# Tuning a minibinder against the ARID domain of Arabidopsis high mobility group B protein 15

Target, the ARID domain: VADPRLFMTSLERLHSLLGTKFMVPIIGGRDLDLHKLFVEVTSRGGINKILNERRWKEVTATFVFPPTATNASYVLRKYYFSLLNNYEQIYF

Starting minibinder, 73 residues: NKKEIIEKIIKAREEAYLYYQNAKILIMFLNDDDDDFDEEDKEEVKRSIAKAKRAIRELKREIIELIRELLSQ

The two are predicted to dock like this:
């Protein structure tokens, strides 16, 4: 989990095992750092806790997005659920 | 000068493309209806899509005006 390469390798393997698609998303013209996103969510106790406590914008605030990403908070949350939620359930 | 006008056109096209891609992603997620989002979140997304569409329209107008300026030289 702390090693970004191990994280990405294990994440890709999980998606393969589940039969789900995996692509690194692009937001505002740049690749989304999925490892950072996972760390920022899990360091705050996981996705369910963050949403129950209404702290999602704290996670969004750790990223710098250009003005062209007009609702980065929503997009980031959608990508977390599609790409990282199962990983969190298994490895966190 | 012409070089500067061309650079402005290129930059405006790139910005419009980024807004377009952002709106496309938002529309895709809004239509996907995964359910963990209430109606206020969905309305905010619709406003964000509208904001991106307005930005694209303004950039298109800017590009046309820059092209007219370039051709007038």
């Amino acid at each position: 989990v702390a090693d970004p390469r191990l994280f990405m390798t294990s994440l890709e393997r999980l998606h393969s095992l589940l039969g789900t698609k995996f692509m690194v998303p692009i937001i505002g013209g740049r690749d989304l750092d999925l490892h950072k996103l996972f760390v920022e969510v899990t360091s705050r106790g996981g996705i369910n806790k963050i949403l129950n406590e209404r702290r999602w914008k704290e996670v969004t605030a750790t990223f710098v997005f250009p003005p062209t990403a007009t609702n980065a908070s929503y997009v980031l949350r959608k990508y977390y659920f599609s790409l990282l939620n199962n990983y969190e359930q298994i490895y966190f | 000068n012409k070089k500067e006008i061309i650079e402005k056109i290129i930059k405006a096209r790139e910005e419009a493309y980024l807004y377009y891609q952002n709106a496309k992603i938002l529309i895709m997620f809004l239509n996907d209806d995964d359910d963990d989002f209430d109606e206020e979140d969905k309305e905010e997304v619709k406003r964000s899509i509208a904001k991106a569409k307005r930005a694209i329209r303004e950039l298109k107008r800017e590009i046309i005006e820059l092209i007219r300026e370039l051709l007038s030289q």

The site centres on a target loop, P67 to N71, and the helix after it, which presents Y74, V75, R77, K78, Y79 and F81. Another target loop, around I26 to G29, lies alongside. The binder meets this surface with two helices and their connecting loop.

All structures and binding changes here come from computation on predicted interfaces, and none is measured. Each variant is made from the best design so far, the parent, and compared with it. Mutations are always in the binder.

## 1. F37->Q

Upon F37->Q, the complex is predicted to form about as readily. F37, in the binder loop, rests against target Y74, R77 and K78, which glutamine only grazes. The salt bridge to target K78 also passes from binder D34 to D33, so the loop may compensate by rearranging. The parent stays.

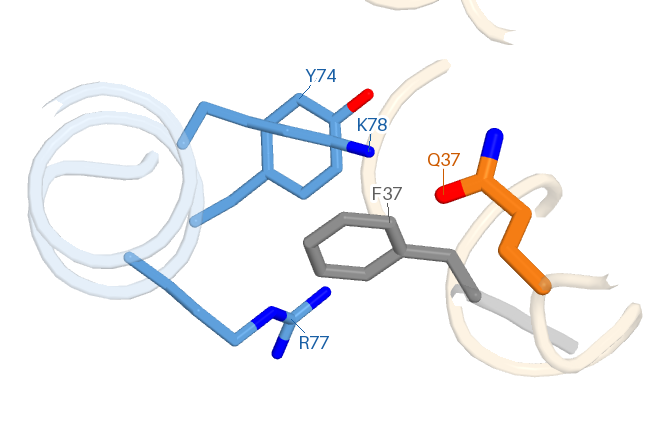
F37->Q beside target Y74, R77 and K78, with the old side chain gray, the new one orange and target residues blue. Dashes in these pictures mark polar contacts in a single prediction; the description keeps to bonds found in a majority of the models.

## 2. V45->A

With V45->A, the modelled complex seems more loosely bound. V45 on helix 2 leans on target Y74, and with alanine the binder has no reliable placement. Alanine is probably too short to support that ring. V45 stays.

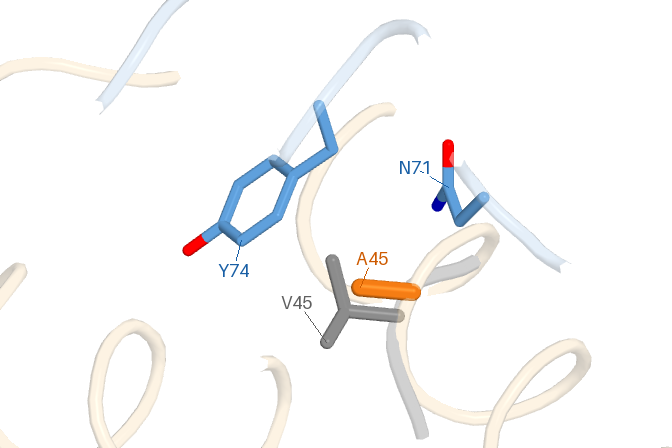
V45->A with target N71 and Y74.

## 3. L26->T and D34->Y

As for L26->T with D34->Y, the binder ends up with far worse predicted binding. In the parent, L26 on helix 1 touches target N71, Y74 and V75, while loop residue D34 pairs with target K78. The variant's pose is uncertain. Losing either hydrophobic surface or a charge pair could hurt, and neither mutation is kept.

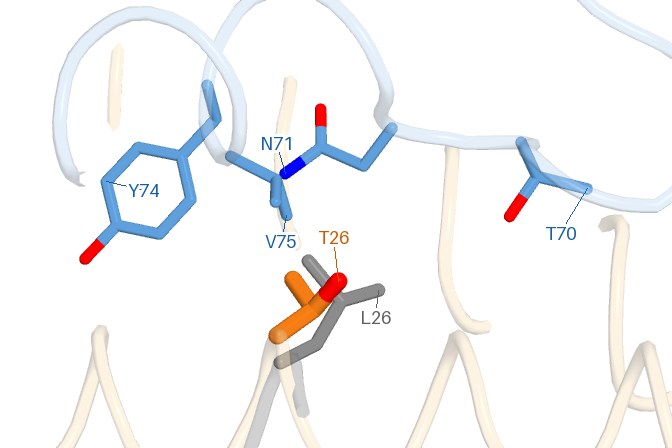
L26->T with target T70, N71, Y74 and V75.

## 4. Y19->V and S48->N

Upon Y19->V and S48->N, the complex is predicted to form less readily. Y19 on helix 1 spans target P67, T68 and T70, whereas valine reaches only T68. On helix 2, N48 preserves serine's hydrogen bond to target N71 but loses the one from its backbone to target T70. Either change could be responsible, and the parent stays.

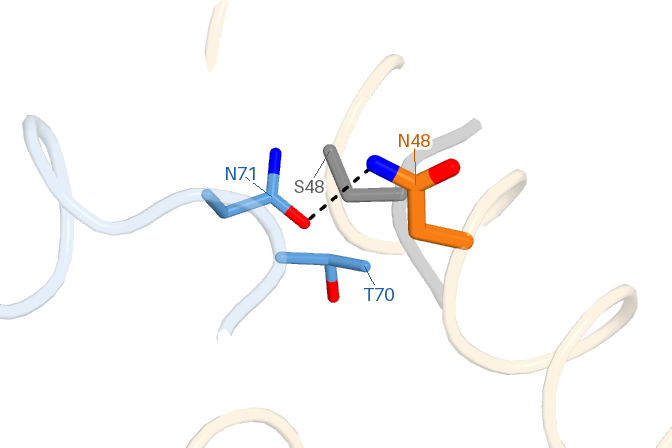
S48->N next to target T70 and N71.

## 5. N22->Q and V45->L

With N22->Q and V45->L, the modelled complex seems looser. N22 on helix 1 hydrogen-bonds to target T70 and the backbone of T68. The longer glutamine bonds to the T70 backbone instead. L45 still meets target Y74, but binder L26 and F29 each lose an interaction with that tyrosine. The extra bulk may displace these neighbours, and both mutations are dropped.

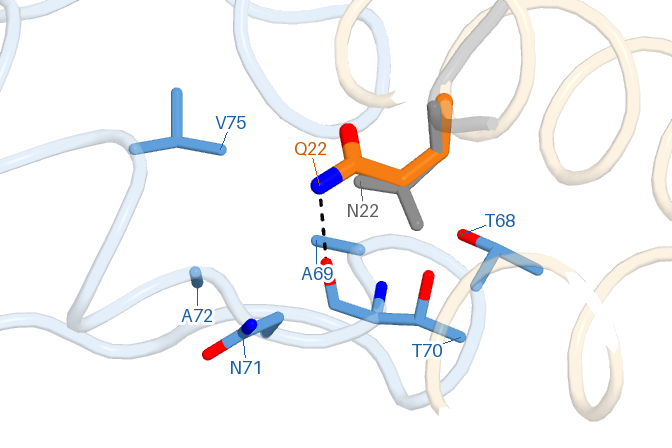
N22->Q among target T68, A69, T70 and N71.

## 6. L26->Y, D41->E and V45->A

As for L26->Y, D41->E and V45->A, the binder is expected to bind far worse. L26 and V45 normally both touch target Y74, while D41 on helix 2 hardly reaches target R77. No dependable pose emerges. V45->A is already unfavorable alone, and a bulky ring at 26 may add to the damage. The parent stays.

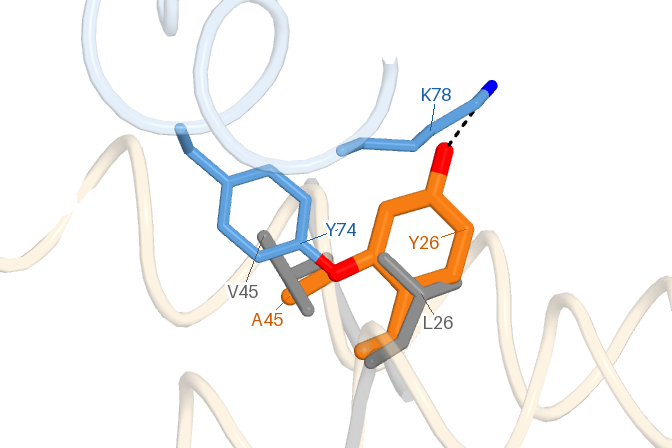
L26->Y and V45->A with target Y74 and K78, the old binder overlaid on the new pose.

## 7. N22->H and K51->Y

Upon N22->H and K51->Y, the complex is predicted to form slightly less readily. H22 gives up target T68, touches V75 and bonds to the T70 backbone. Y51 on helix 2 sits against target T70, as lysine does. Binder F29 and S48 lose their backbone hydrogen bonds to the target, suggesting that the rings unsettle the fit a little. Neither is kept.

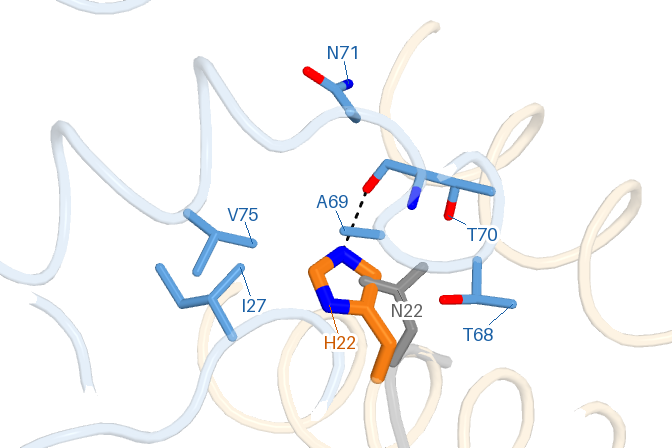
N22->H with target T68, A69, T70 and V75.

## 8. Y19->N and N22->F

With Y19->N and N22->F, the modelled complex seems far more loosely bound. Both parent residues hold the target loop around T68 and T70, and the variant cannot be placed with confidence. Asparagine lacks tyrosine's broad face, and a phenyl ring cannot replace the hydrogen bonds of N22, so both may contribute. The parent stays.

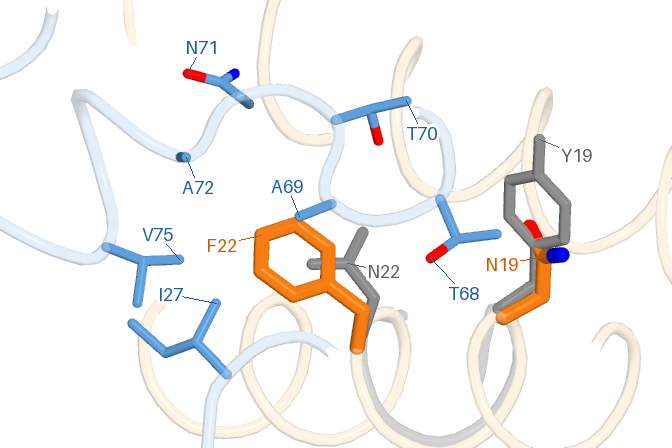
Y19->N and N22->F near target T68, A69, T70 and N71.

## 9. S48->N

As for S48->N alone, predicted binding ends up about the same. N48 still touches target T70 and N71 and hydrogen-bonds to N71. This points to Y19->V, alone or in combination, as the liability in variant 4. The contacts do not fully explain why, since binder Y19 loses target P67 and T70 here too. The parent keeps S48.

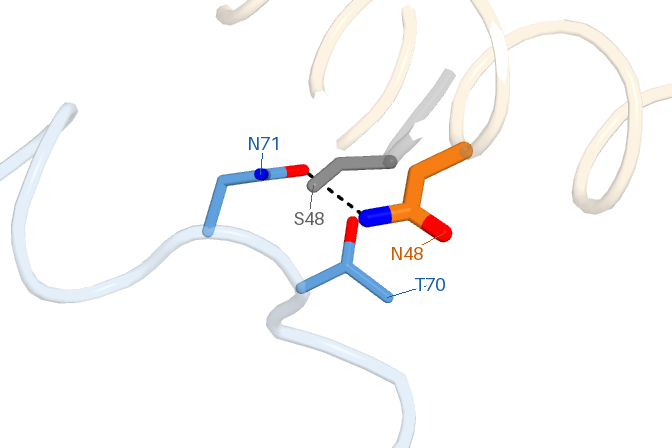
S48->N with target T70 and N71.

## 10. L26->K, D36->Y and A52->D

Upon L26->K, D36->Y and A52->D, the complex is predicted to form less readily. In the parent, loop residue D36 only skims target R77, and A52 on helix 2 only skims target T70. L26 is more engaged, so a charge there, beside target Y74 and V75, is a plausible culprit. Without a trustworthy pose that remains a guess. None is carried forward.

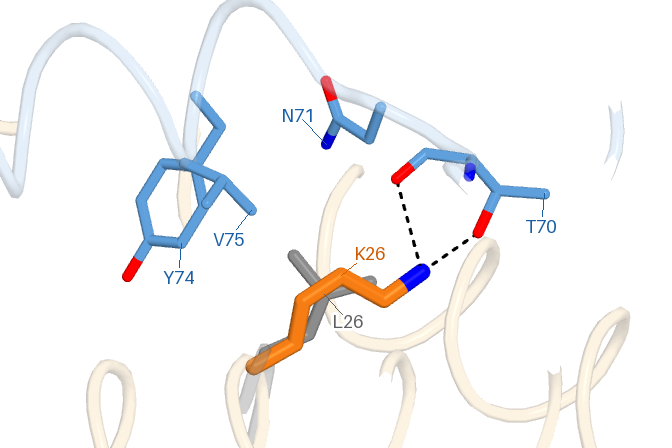
L26->K beside target T70, N71, Y74 and V75.

## 11. N22->S, I25->V and F37->W

With N22->S, I25->V and F37->W, the computed complex seems more loosely bound. Serine may fall short of the target loop that N22 bonds to, and valine may lose the contact that I25 on helix 1 makes with target V75. Tryptophan adds bulk where F37 meets target Y74, R77 and K78. The pose is too uncertain to check these ideas, and the parent stays.

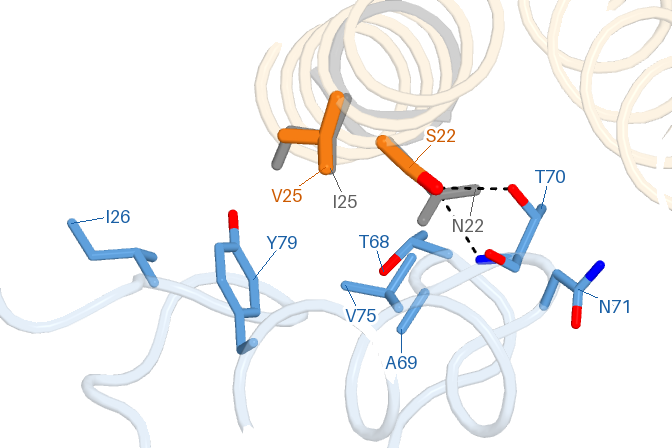
N22->S and I25->V with target I26, T68, T70, V75 and Y79.

## 12. K2->I, S48->D and A52->N

As for K2->I, S48->D and A52->N, the binder is expected to bind far worse. K2 on helix 1 has no lasting target contact, so suspicion falls on 48 and 52, near target T70. Since asparagine is tolerated at 48, burying aspartate's charge may be costly, or N52 may crowd the target loop. No reliable pose settles it, and all three are dropped.

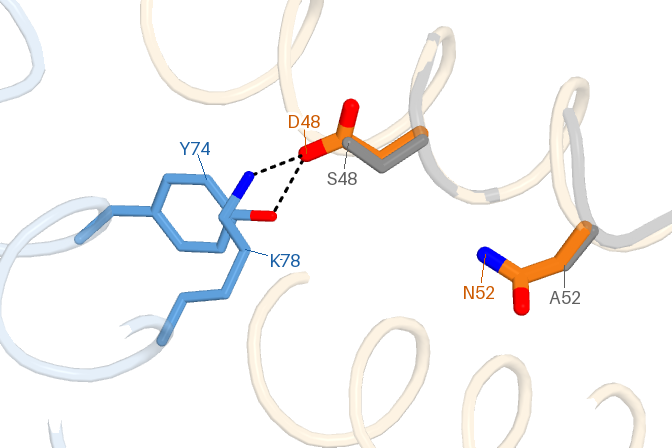
S48->D and A52->N with target Y74 and K78, the old binder overlaid on the new pose.

## 13. F29->M

Upon F29->M, the complex is predicted to form more readily. This helix 1 position keeps its contacts with target Y74, V75, K78 and Y79, and its backbone now hydrogen-bonds to K78 as well as Y74. Binder I25 loses touch with target V75. Flexible methionine probably fits among these side chains more easily than a rigid ring does. This variant becomes the parent.

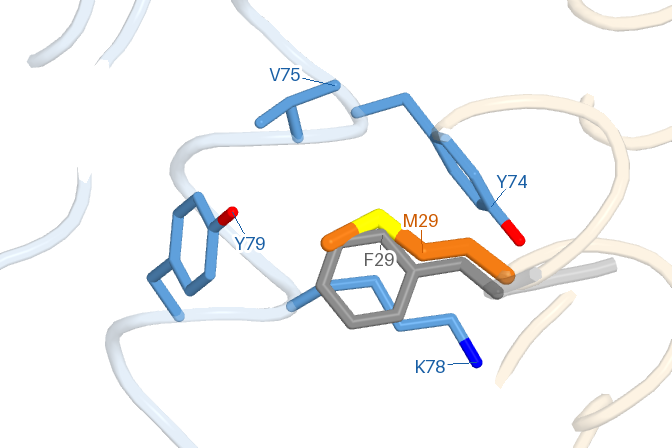
F29->M among target Y74, V75, K78 and Y79.

## 14. N22->D, F37->T and D41->E

With N22->D, F37->T and D41->E, the modelled complex seems far more tightly bound. D22 stays against target T68 and A69, trading its old hydrogen bonds for one to the backbone of target G28. T37 still touches target Y74 and now hydrogen-bonds to R77 and K78. E41, one methylene longer than aspartate, reaches target R77 for a salt bridge and also lies against Y74.

Polar and acidic partners plausibly suit this basic patch, though no single mutation can take the credit. D41->E also appears in variant 6, which suggests its companions cause the trouble there. All three mutations join the parent.

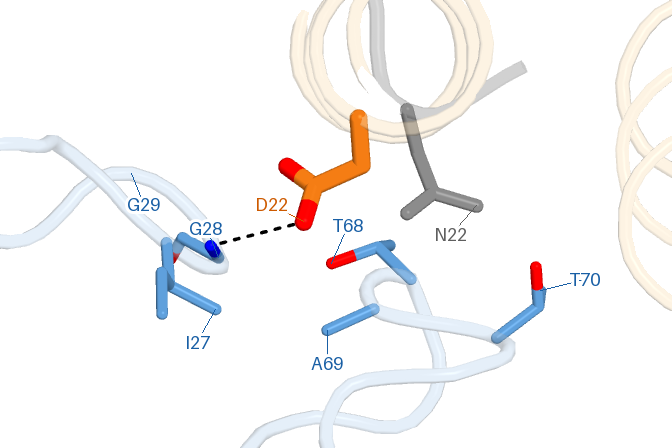
N22->D with target G28, T68, A69 and T70.

## 15. I25->Q and D36->Y

As for I25->Q with D36->Y, predicted binding ends up better. Q25 retains the contact with target V75 and adds hydrogen bonds, impossible for isoleucine's side chain, to target Y79 and the backbone of target I26. In this parent D36 forms a salt bridge with target K78, which Y36 exchanges for contact with target F81. Binder D22 meanwhile switches its hydrogen bonding from target G28 to T70. The gain could come from either mutation, and both are carried forward.

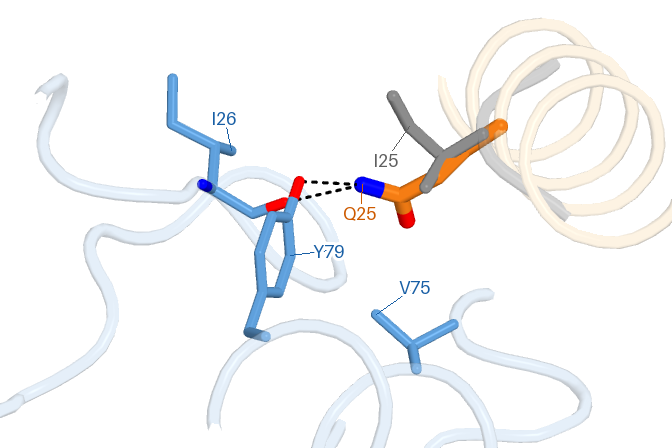
I25->Q with target I26, V75 and Y79.

## 16. E15->N

Upon E15->N, the complex is predicted to form about as readily. Either side chain at this helix 1 position only brushes target T68, so it is probably too peripheral to matter much. The parent keeps E15.

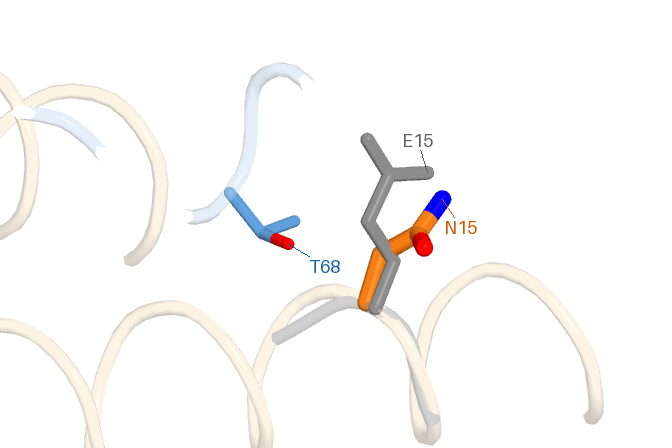
E15->N near target T68.

## What the predictions favor

The best design is variant 15, which carries N22->D, I25->Q, F29->M, D36->Y, F37->T and D41->E. Its interface is modelled with confidence, and it is predicted to bind far better than the start.

Final sequence: NKKEIIEKIIKAREEAYLYYQDAKQLIMMLNDDDDYTDEEEKEEVKRSIAKAKRAIRELKREIIELIRELLSQ

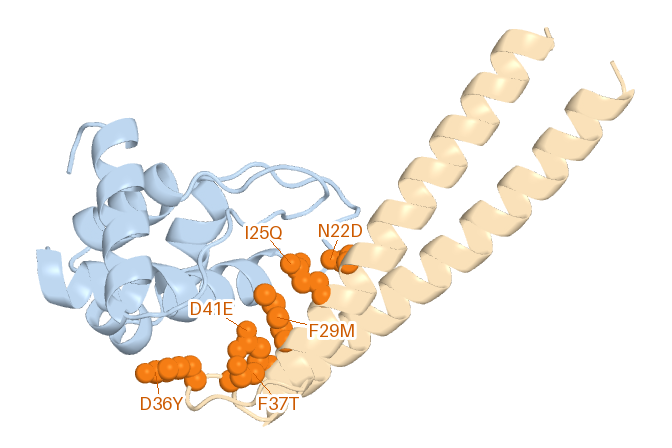
The final complex, with the target pale blue, the binder pale orange and side chains that differ from the start as orange spheres.

Around target Y74, the predictions favor medium-sized hydrophobic side chains: binder L26, M29 and V45. Of the retained mutations, only F29->M shows its benefit in isolation. Target R77 and K78 suit acidic or hydrogen-bonding partners, supplied by binder D34, T37 and E41. At the edges, binder Q25 offers an amide to target I26 and Y79, and binder Y36 offers a ring to target F81.

Along the target's P67 to N71 loop, the favored binder has L18 and Y19 for packing and compact hydrogen-bonding residues at 22 and 48, here aspartate and serine.

The clearest thing to avoid is shrinking V45 to alanine. With less certainty, because the mutations come in groups, the predictions also disfavor a smaller residue at 19, a larger one or serine at 22, threonine, tyrosine or lysine at 26, aspartate at 48, and aspartate or asparagine at 52.